Student: What is the target, and where does the binder sit?

Tutor: It is a HEAT repeat domain-containing protein from Microcystis, possibly just one domain of it. The binder, a nanobody, sits on a mostly helical site with both hydrophobic and charged side chains.

Student: Here is the target sequence: MPYLASCLSDTNPDIRIITAESIGKIGSEKAISYLIQSLQDTEVKVRVTATIALGEIGLEDVIPYLVNVCSDEDDSVRFSAVDALGKIGSRYAVN

And the starting nanobody: DVQLQASGGGSVQAGGSLRLSCVASQNLSSFEPVGWYRQVPGSQRERVALIAGDIPNYAGSVEGRFTISRDNAKNSIYLQMNNLKPEDSAVYYCRAGVNGGYWGQGTQVTVSS

Here is the predicted structure of the unmutated complex.
Amino acid sequence: MPYLASCLSDTNPDIRIITAESIGKIGSEKAISYLIQSLQDTEVKVRVTATIALGEIGLEDVIPYLVNVCSDEDDSVRFSAVDALGKIGSRYAVN
Amino acid sequence: DVQLQASGGGSVQAGGSLRLSCVASQNLSSFEPVGWYRQVPGSQRERVALIAGDIPNYAGSVEGRFTISRDNAKNSIYLQMNNLKPEDSAVYYCRAGVNGGYWGQGTQVTVSS
């Protein structure tokens, strides 16, 4: 039986992207560790999608992980991290 | 509702070690991230260490000295604190990360110079 975690390890980045997107739409706090793992994915679009999904879930406890994403090498990922932090409503993110 | 019971605080001399434990009343694997915050009187609670799955996140002031771990089979979160400094003195709280969050009761850590 396939697990969401196994789909995040698929060799096809499009599968990893849609999986991260689906996890974010579920909104389950059980999915947080999978999304945090996807923040380290080699593919920019996977990292962007995971970042967006964390912002949609809106759990304040992920803020420190999103702060680390603000140092990502890719401009799109960094911008997505700032946007996700704004969605959580944390004007006081500790950096 | 989740109840969190923290223990393991105490008094030590600077350079010493302590290990904090936090036991959850129900399935800890349902909560991400989980971890530890601390508070000195008159200050806000500050993050010490979080863990999500196997991925830890430490405050800069404790990185390299503290190690967070979790044992989902025992519904427990641990914080190994080495090379303690007087500025580590605080009440330490465990937290299970959900919207609104669950907090344990605090355990006092006091580090003497």
């Amino acid at each position: 039986m396939p697990y969401l975690a196994s789909c995040l390890s698929d060799t096809n980045p499009d599968i990893r992207i849609i999986t991260a997107e689906s996890i974010g739409k579920i909104g389950s706090e059980k999915a947080i560790s999978y999304l945090i793992q996807s923040l380290q994915d080699t593919e920019v679009k996977v990292r962007v999608t995971a970042t967006i999904a964390l912002g949609e879930i809106g759990l304040e406890d992920v803020i420190p992980y999103l702060v680390n994403v603000c140092s990502d090498e890719d401009d799109s990922v960094r911008f997505s991290a700032v946007d996700a932090l704004g969605k959580i409503g944390s004007r006081y993110a500790v950096n | 509702d989740v109840q969190l019971q923290a223990s393991g605080g105490g008094s030590v001399q600077a350079g010493g070690s302590l290990r904090l434990s936090c036991v959850a009343s129900q399935n800890l694997s349902s909560f991400e991230p989980v971890g530890w915050y601390r508070q000195v009187p008159g200050s806000q609670r500050e993050r010490v260490a979080l863990i999500a799955g196997d991925i830890p996140n430490y405050a800069g002031s404790v990185e390299g000295r503290f190690t967070i771990s979790r044992d989902n089979a025992k519904n427990s979160i641990y914080l190994q604190m080495n090379n303690l400094k007087p500025e580590d003195s605080a009440v330490y709280y465990c937290r299970a990360g959900v919207n609104g969050g669950y907090w344990g009761q605090g355990t006092q850590v006091t580090v003497s110079s």

How do they meet?

Tutor: All structures and binding effects here are inferred by computation, not measured. Numbering runs sequentially along each chain, without an antibody scheme. The binder's CDR2 gathers around target Tyr65, CDR1 reaches target Ile32, Asp61 and Tyr65, and CDR3 meets target Glu29 and Asp61. Framework Arg47 rests against target Pro64.

Student: Each trial alters the running best nanobody. What does Ile55→Trp + Pro56→His do?

Tutor: Predicted affinity falls sharply. In CDR2, Ile55 lies against target Ile36, Gln37 and Tyr65, while Pro56 only grazes that tyrosine. The variant has no reliable pose. Tryptophan may be too bulky, but either replacement could be responsible.

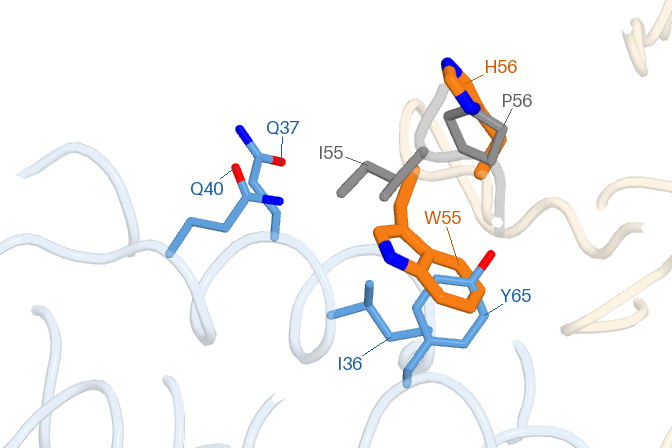
Ile55→Trp + Pro56→His is overlaid on the earlier pose, with old side chains gray, new ones orange, and target Ile36, Gln37, Gln40 and Tyr65 blue. Each close-up shows one of several predicted models, with close polar atoms joined by dashes; the text counts only contacts that most of the models share.

Student: And Asn57→Arg?

Tutor: The calculation strongly disfavors it. Asn57 in CDR2 fits against target Pro64 and Tyr65, and with arginine the nanobody cannot be placed confidently. A long, charged side chain may suit those rings poorly.

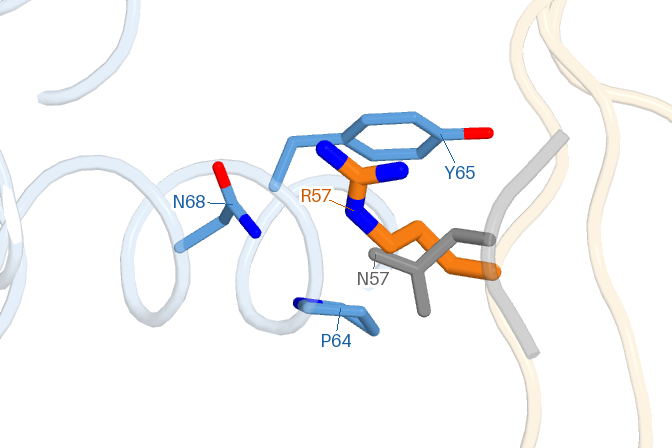
Asn57→Arg is shown beside target Pro64, Tyr65 and Asn68.

Student: What about Ile55→Gln + Arg95→His?

Tutor: The pair is predicted to be very damaging. It makes a hydrophobic contact residue polar and removes the CDR3 arginine that forms a salt bridge with target Asp61. Either could hurt, and no dependable pose emerges.

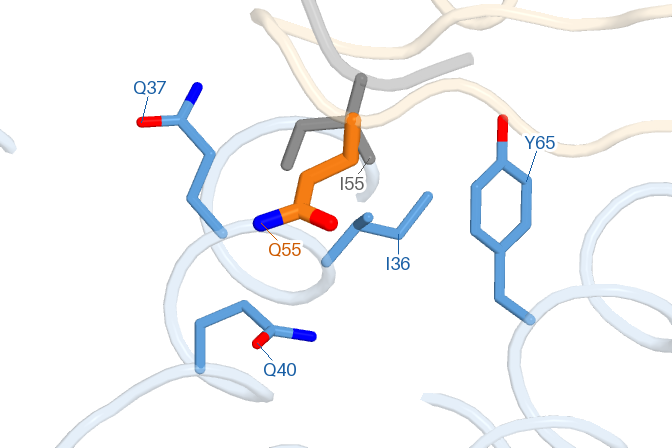
Ile55→Gln appears with target Ile36, Gln37, Gln40 and Tyr65.

Student: How does Leu50→Phe + Val98→Leu fare?

Tutor: Predicted affinity falls steeply. Leu50 in CDR2 nestles against target Pro64 and Tyr65, and Val98 in CDR3 skims target Glu29, Leu59 and Asp61. Both grow, so crowding is plausible, though the variant's placement is uncertain.

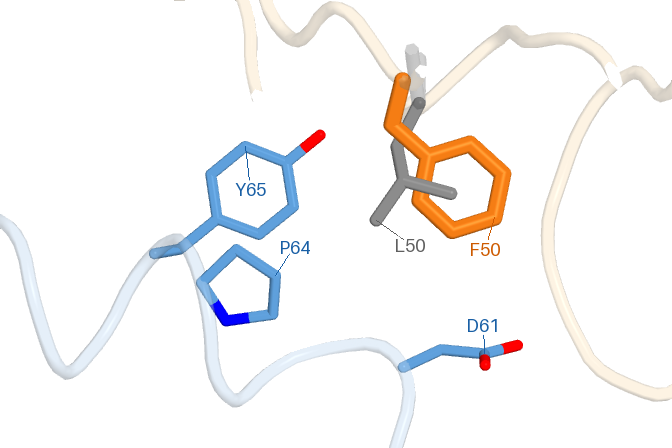
Leu50→Phe is drawn with target Asp61, Pro64 and Tyr65.

Student: What happens with Asn57→Glu?

Tutor: It is disfavored by the calculation, and the pose is unresolved. Glutamate adds length and negative charge where a neutral amide meets target Pro64 and Tyr65. Since arginine also loses, the sign of the charge seems not to be the issue.

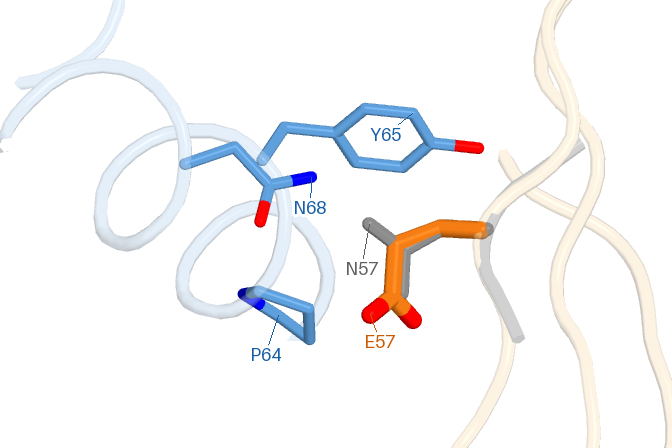
Asn57→Glu is shown near target Pro64, Tyr65 and Asn68.

Student: And Ile51→Thr + Arg95→Gly?

Tutor: Predicted affinity falls. Ile51 in CDR2 only brushes target Tyr65, whereas Arg95 pairs with target Asp61, as glycine cannot. That loss is a reasonable suspect, but there is no trustworthy pose, and the effects cannot be separated.

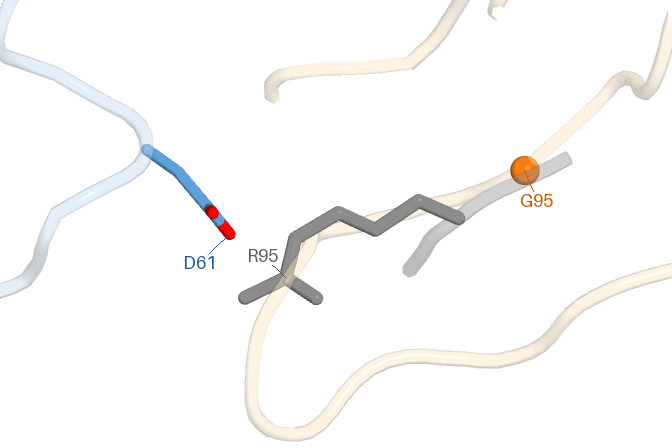
Arg95→Gly appears beside target Asp61.

Student: What of Asn57→Thr + Gly97→Tyr?

Tutor: This is predicted to be damaging. Threonine puts a branched side chain at the position facing target Pro64 and Tyr65. Tyrosine adds a ring where CDR3 passes close to target Leu59 and Asp61. The new contacts are too uncertain to interpret.

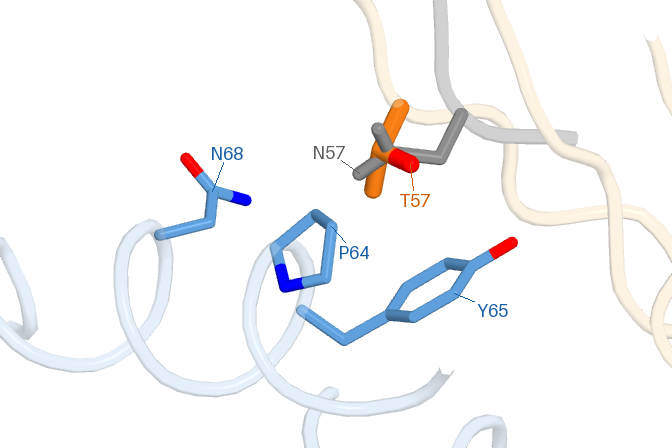
Asn57→Thr is drawn with target Pro64, Tyr65 and Asn68.

Student: How about Ser30→Asn + Arg95→Glu?

Tutor: It is heavily disfavored by the calculation, with no settled pose. Ser30 in CDR1 has no lasting target contact, while glutamate reverses the charge facing target Asp61. Repulsion is plausible, although this pair does not isolate it.

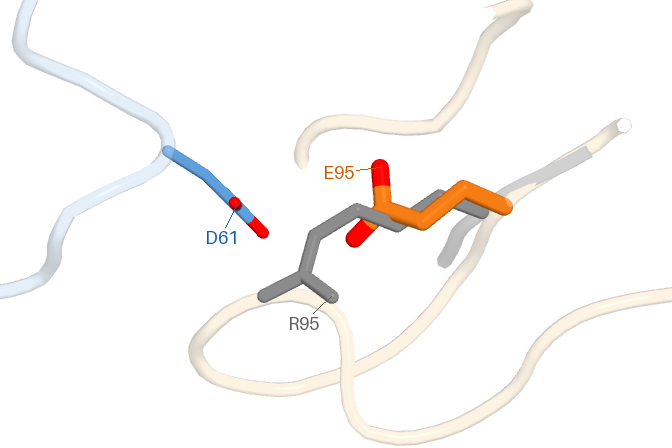
Arg95→Glu is shown with target Asp61.

Student: What does Ile55→Val do?

Tutor: It is predicted to be tolerated, with about the same affinity, so the start remains the running best. Valine, smaller but still branched and hydrophobic, keeps the contacts with target Ile36, Gln37 and Tyr65, including the backbone hydrogen bond to the tyrosine. Binder Ala52 gains contact with target Ile36.

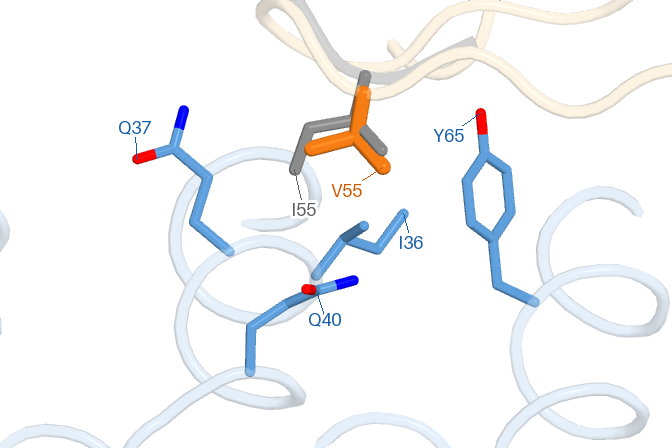
Ile55→Val appears among target Ile36, Gln37, Gln40 and Tyr65.

Student: And Asn57→Ser + Asn99→His?

Tutor: Predicted affinity falls a long way. Serine offers target Pro64 and Tyr65 less surface, and histidine might disturb CDR3 where the backbone of Asn99 hydrogen-bonds to target Glu29. Without a credible pose, both ideas remain tentative.

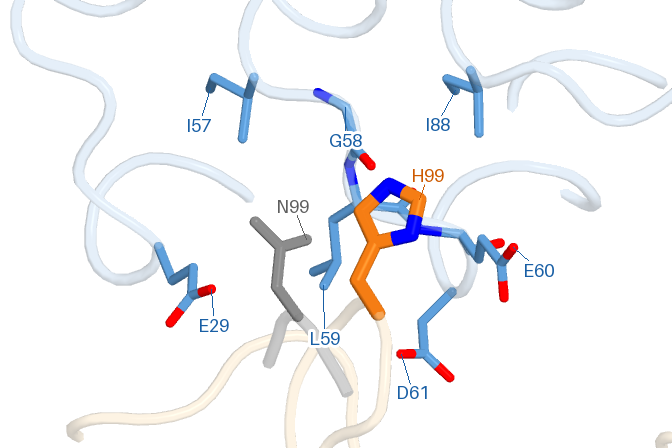
Asn99→His is overlaid on the earlier pose near target Glu29, Leu59 and Asp61.

Student: What about Pro33→Met + Ile55→Val?

Tutor: Predicted affinity rises sharply, and both replacements enter the running best. Met33 in CDR1 touches target Asp61 and Tyr65, as proline does, and Val55 keeps isoleucine's partners. Binder Glu32 gains contact with target Lys30 and a hydrogen bond to target Ser33. Binder Val98 settles against target Leu59, while binder Ala52 leaves target Ser33.

Valine alone is neutral, which points to methionine, by itself or together with valine. Exchanging a rigid proline for a flexible hydrophobic residue may let CDR1 fit more closely.

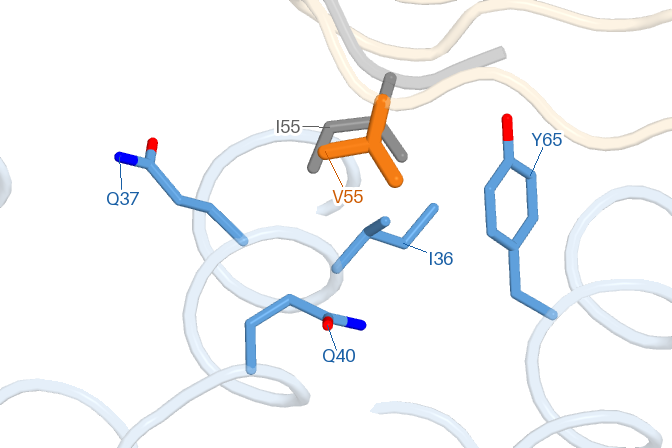
Ile55→Val is shown with target Ile36, Gln37, Gln40 and Tyr65.

Student: How does Gly53→Lys + Asn57→Arg fare?

Tutor: The calculation strongly disfavors it and finds no convincing pose. Gly53 in CDR2 lightly touches target Ser33. Asn57 now hydrogen-bonds to the backbone of target Pro64, a geometry arginine probably cannot reproduce, though lysine may also contribute.

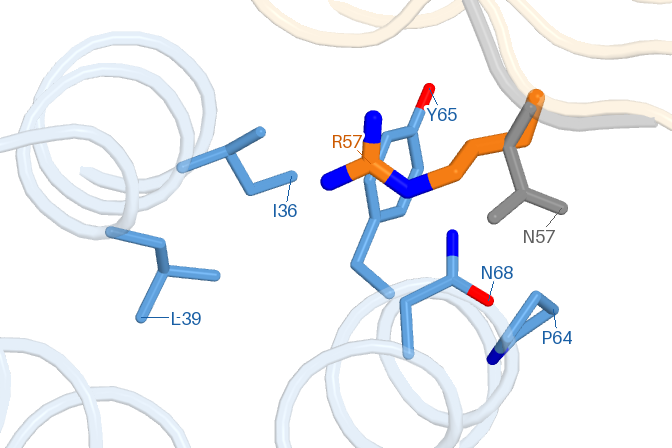
Asn57→Arg is overlaid on the earlier pose near target Pro64, Tyr65 and Asn68.

Student: And Ala52→Val?

Tutor: Predicted affinity falls. This CDR2 position keeps its contacts with target Ile36 and Tyr65, including the backbone hydrogen bond, and adds target Ser33. However, binder Asn99 loses target Leu59, so the extra bulk may shift the fit elsewhere.

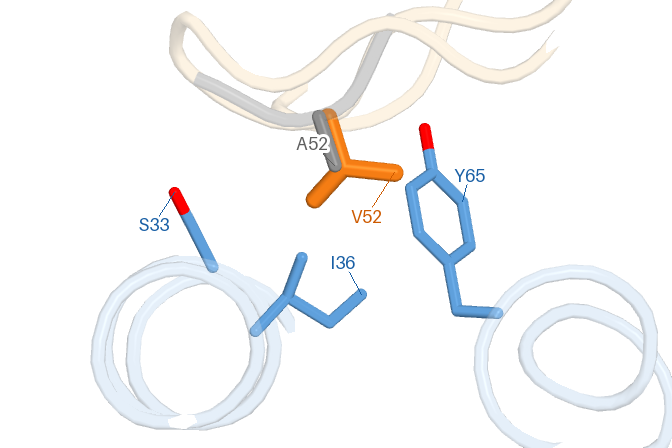
Ala52→Val is drawn with target Ser33, Ile36 and Tyr65.

Student: What happens with Glu32→Val + Val55→Leu?

Tutor: Together they are predicted to be highly damaging. Val32 in CDR1 still meets target Glu29, Lys30 and Ser33, but lacks glutamate's charge and its hydrogen bond to the serine. Leu55 keeps target Ile36 and Tyr65 while trading target Gln37 for Gln40. Lost polarity, altered shape or both could matter.

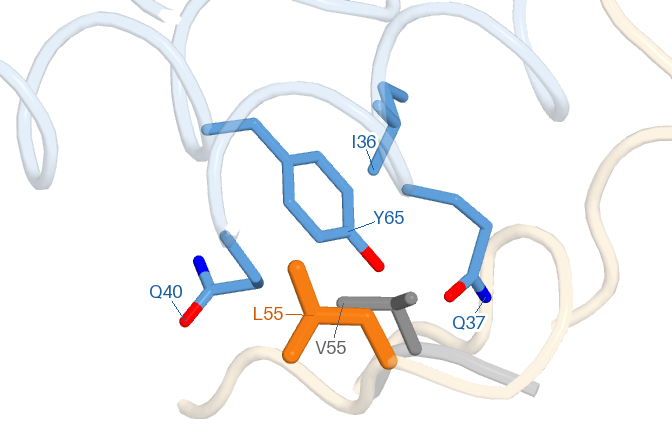
Val55→Leu appears beside target Ile36, Gln37, Gln40 and Tyr65.

Student: What of Arg95→Leu?

Tutor: It is disfavored by the calculation. The salt bridge to target Asp61 disappears, and leucine finds no steady partner. This single replacement supports the value of that charge pair.

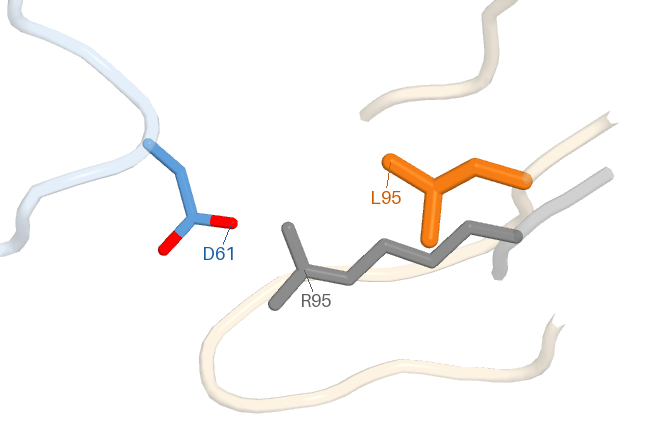
Arg95→Leu is shown with target Asp61.

Student: How about Gly97→His?

Tutor: Predicted affinity falls steeply. Glycine scarcely reaches target Glu29, whereas histidine leans on target Leu59. Meanwhile binder Val98 loses target Asp61, and binder Asn99 loses both target Leu59 and its backbone hydrogen bond to target Asp61. Glycine probably permits a loop shape that serves its neighbors.

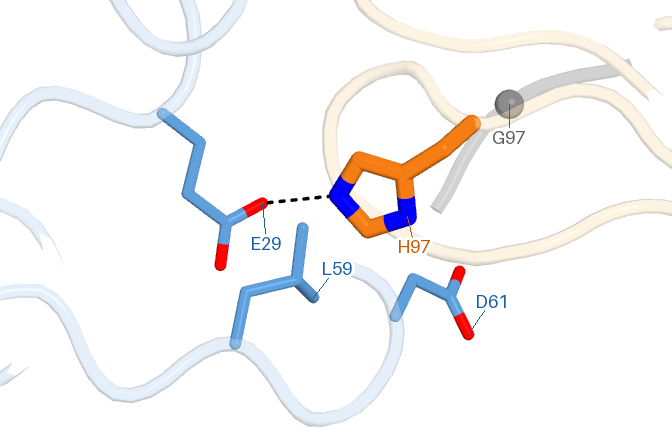
Gly97→His is drawn with target Glu29, Leu59 and Asp61.

Student: And Ile51→Trp?

Tutor: It is predicted to be advantageous and joins the running best. Tryptophan, like isoleucine, only brushes target Tyr65, and binder Glu32 loses its hydrogen bond to target Ser33. The contacts do not explain this gain.

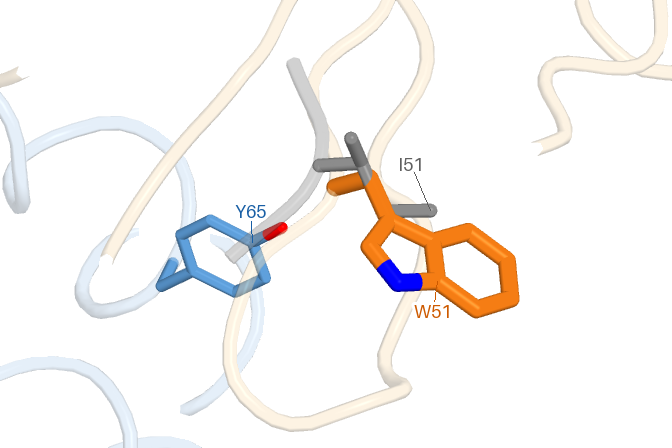
Ile51→Trp appears near target Tyr65.

Student: What does Asn57→Leu do?

Tutor: Predicted affinity falls sharply, and the pose becomes unreliable. Leucine roughly resembles asparagine in shape, but its side chain cannot hydrogen-bond to the backbone of target Pro64. That suggests the amide itself matters.

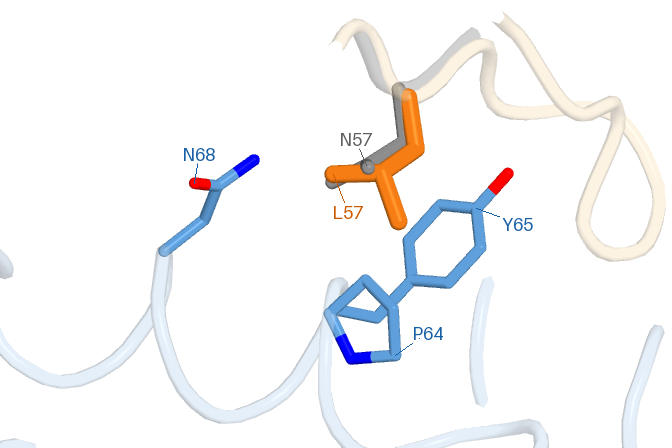
Asn57→Leu is overlaid on the earlier pose beside target Pro64, Tyr65 and Asn68.

Student: What about Arg95→Ala?

Tutor: It is predicted to be severely damaging. Alanine gives up the salt bridge to target Asp61 and makes no stable contact. Binder Ala52 and Asn99 also lose target Ile36 and Leu59, respectively. New hydrogen bonds, from binder Glu32 to target Ser33 and from the binder's Gly53 backbone to target Gln37, apparently cannot compensate.

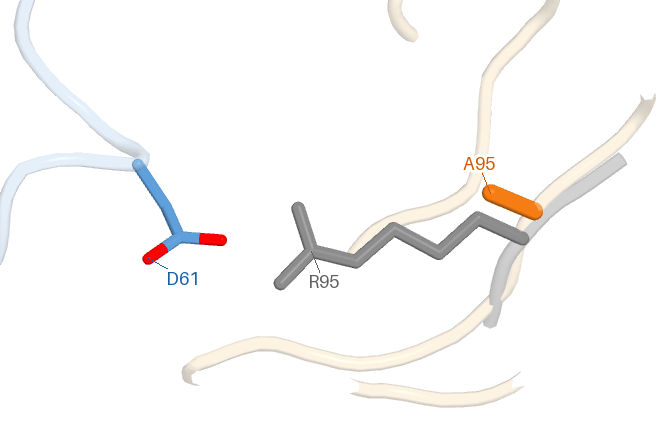
Arg95→Ala is shown beside target Asp61.

Student: Which design is best overall?

Tutor: The one carrying Pro33→Met + Ile51→Trp + Ile55→Val, with a confidently modelled interface and predicted affinity far above the start. Its sequence is: DVQLQASGGGSVQAGGSLRLSCVASQNLSSFEMVGWYRQVPGSQRERVALWAGDVPNYAGSVEGRFTISRDNAKNSIYLQMNNLKPEDSAVYYCRAGVNGGYWGQGTQVTVSS

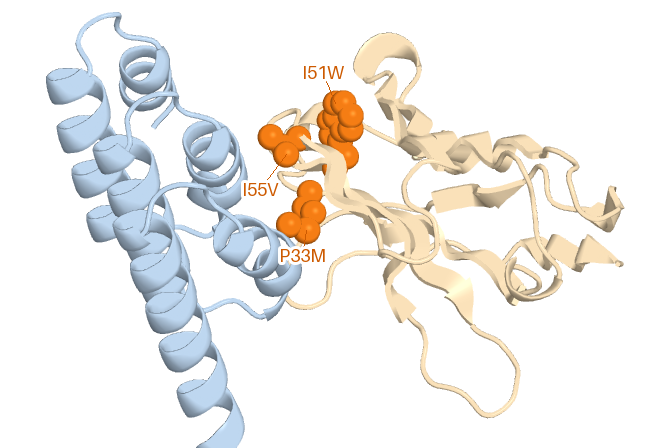
The whole complex shows the target in pale blue and the binder in pale orange, with Pro33→Met + Ile51→Trp + Ile55→Val as orange spheres.

Student: So what does this target want from a binder?

Tutor: The predictions favor a close fit around target Tyr65 and nearby Ile36 and Pro64. On the binder, that means modest hydrophobic side chains: Leu50, a small Ala52, and valine or isoleucine at 55, with Arg47 alongside. Flexible Met33 is favored in combination with Val55, and Trp51 helps for unclear reasons.

They also favor specific polar partners: binder Asn57 for the backbone of target Pro64, binder Arg95 for target Asp61 and, less certainly, binder Glu32, which ends in a salt bridge with target Lys30. Keeping binder Gly97 appears to let Val98 and Asn99 cover target Glu29, Leu59 and Asp61.

The calculation disfavors added bulk at binder positions 52 and 97, and every variant tried that replaces Asn57 or Arg95. Larger residues at 50 and 55 also lose, though they appear only alongside other replacements.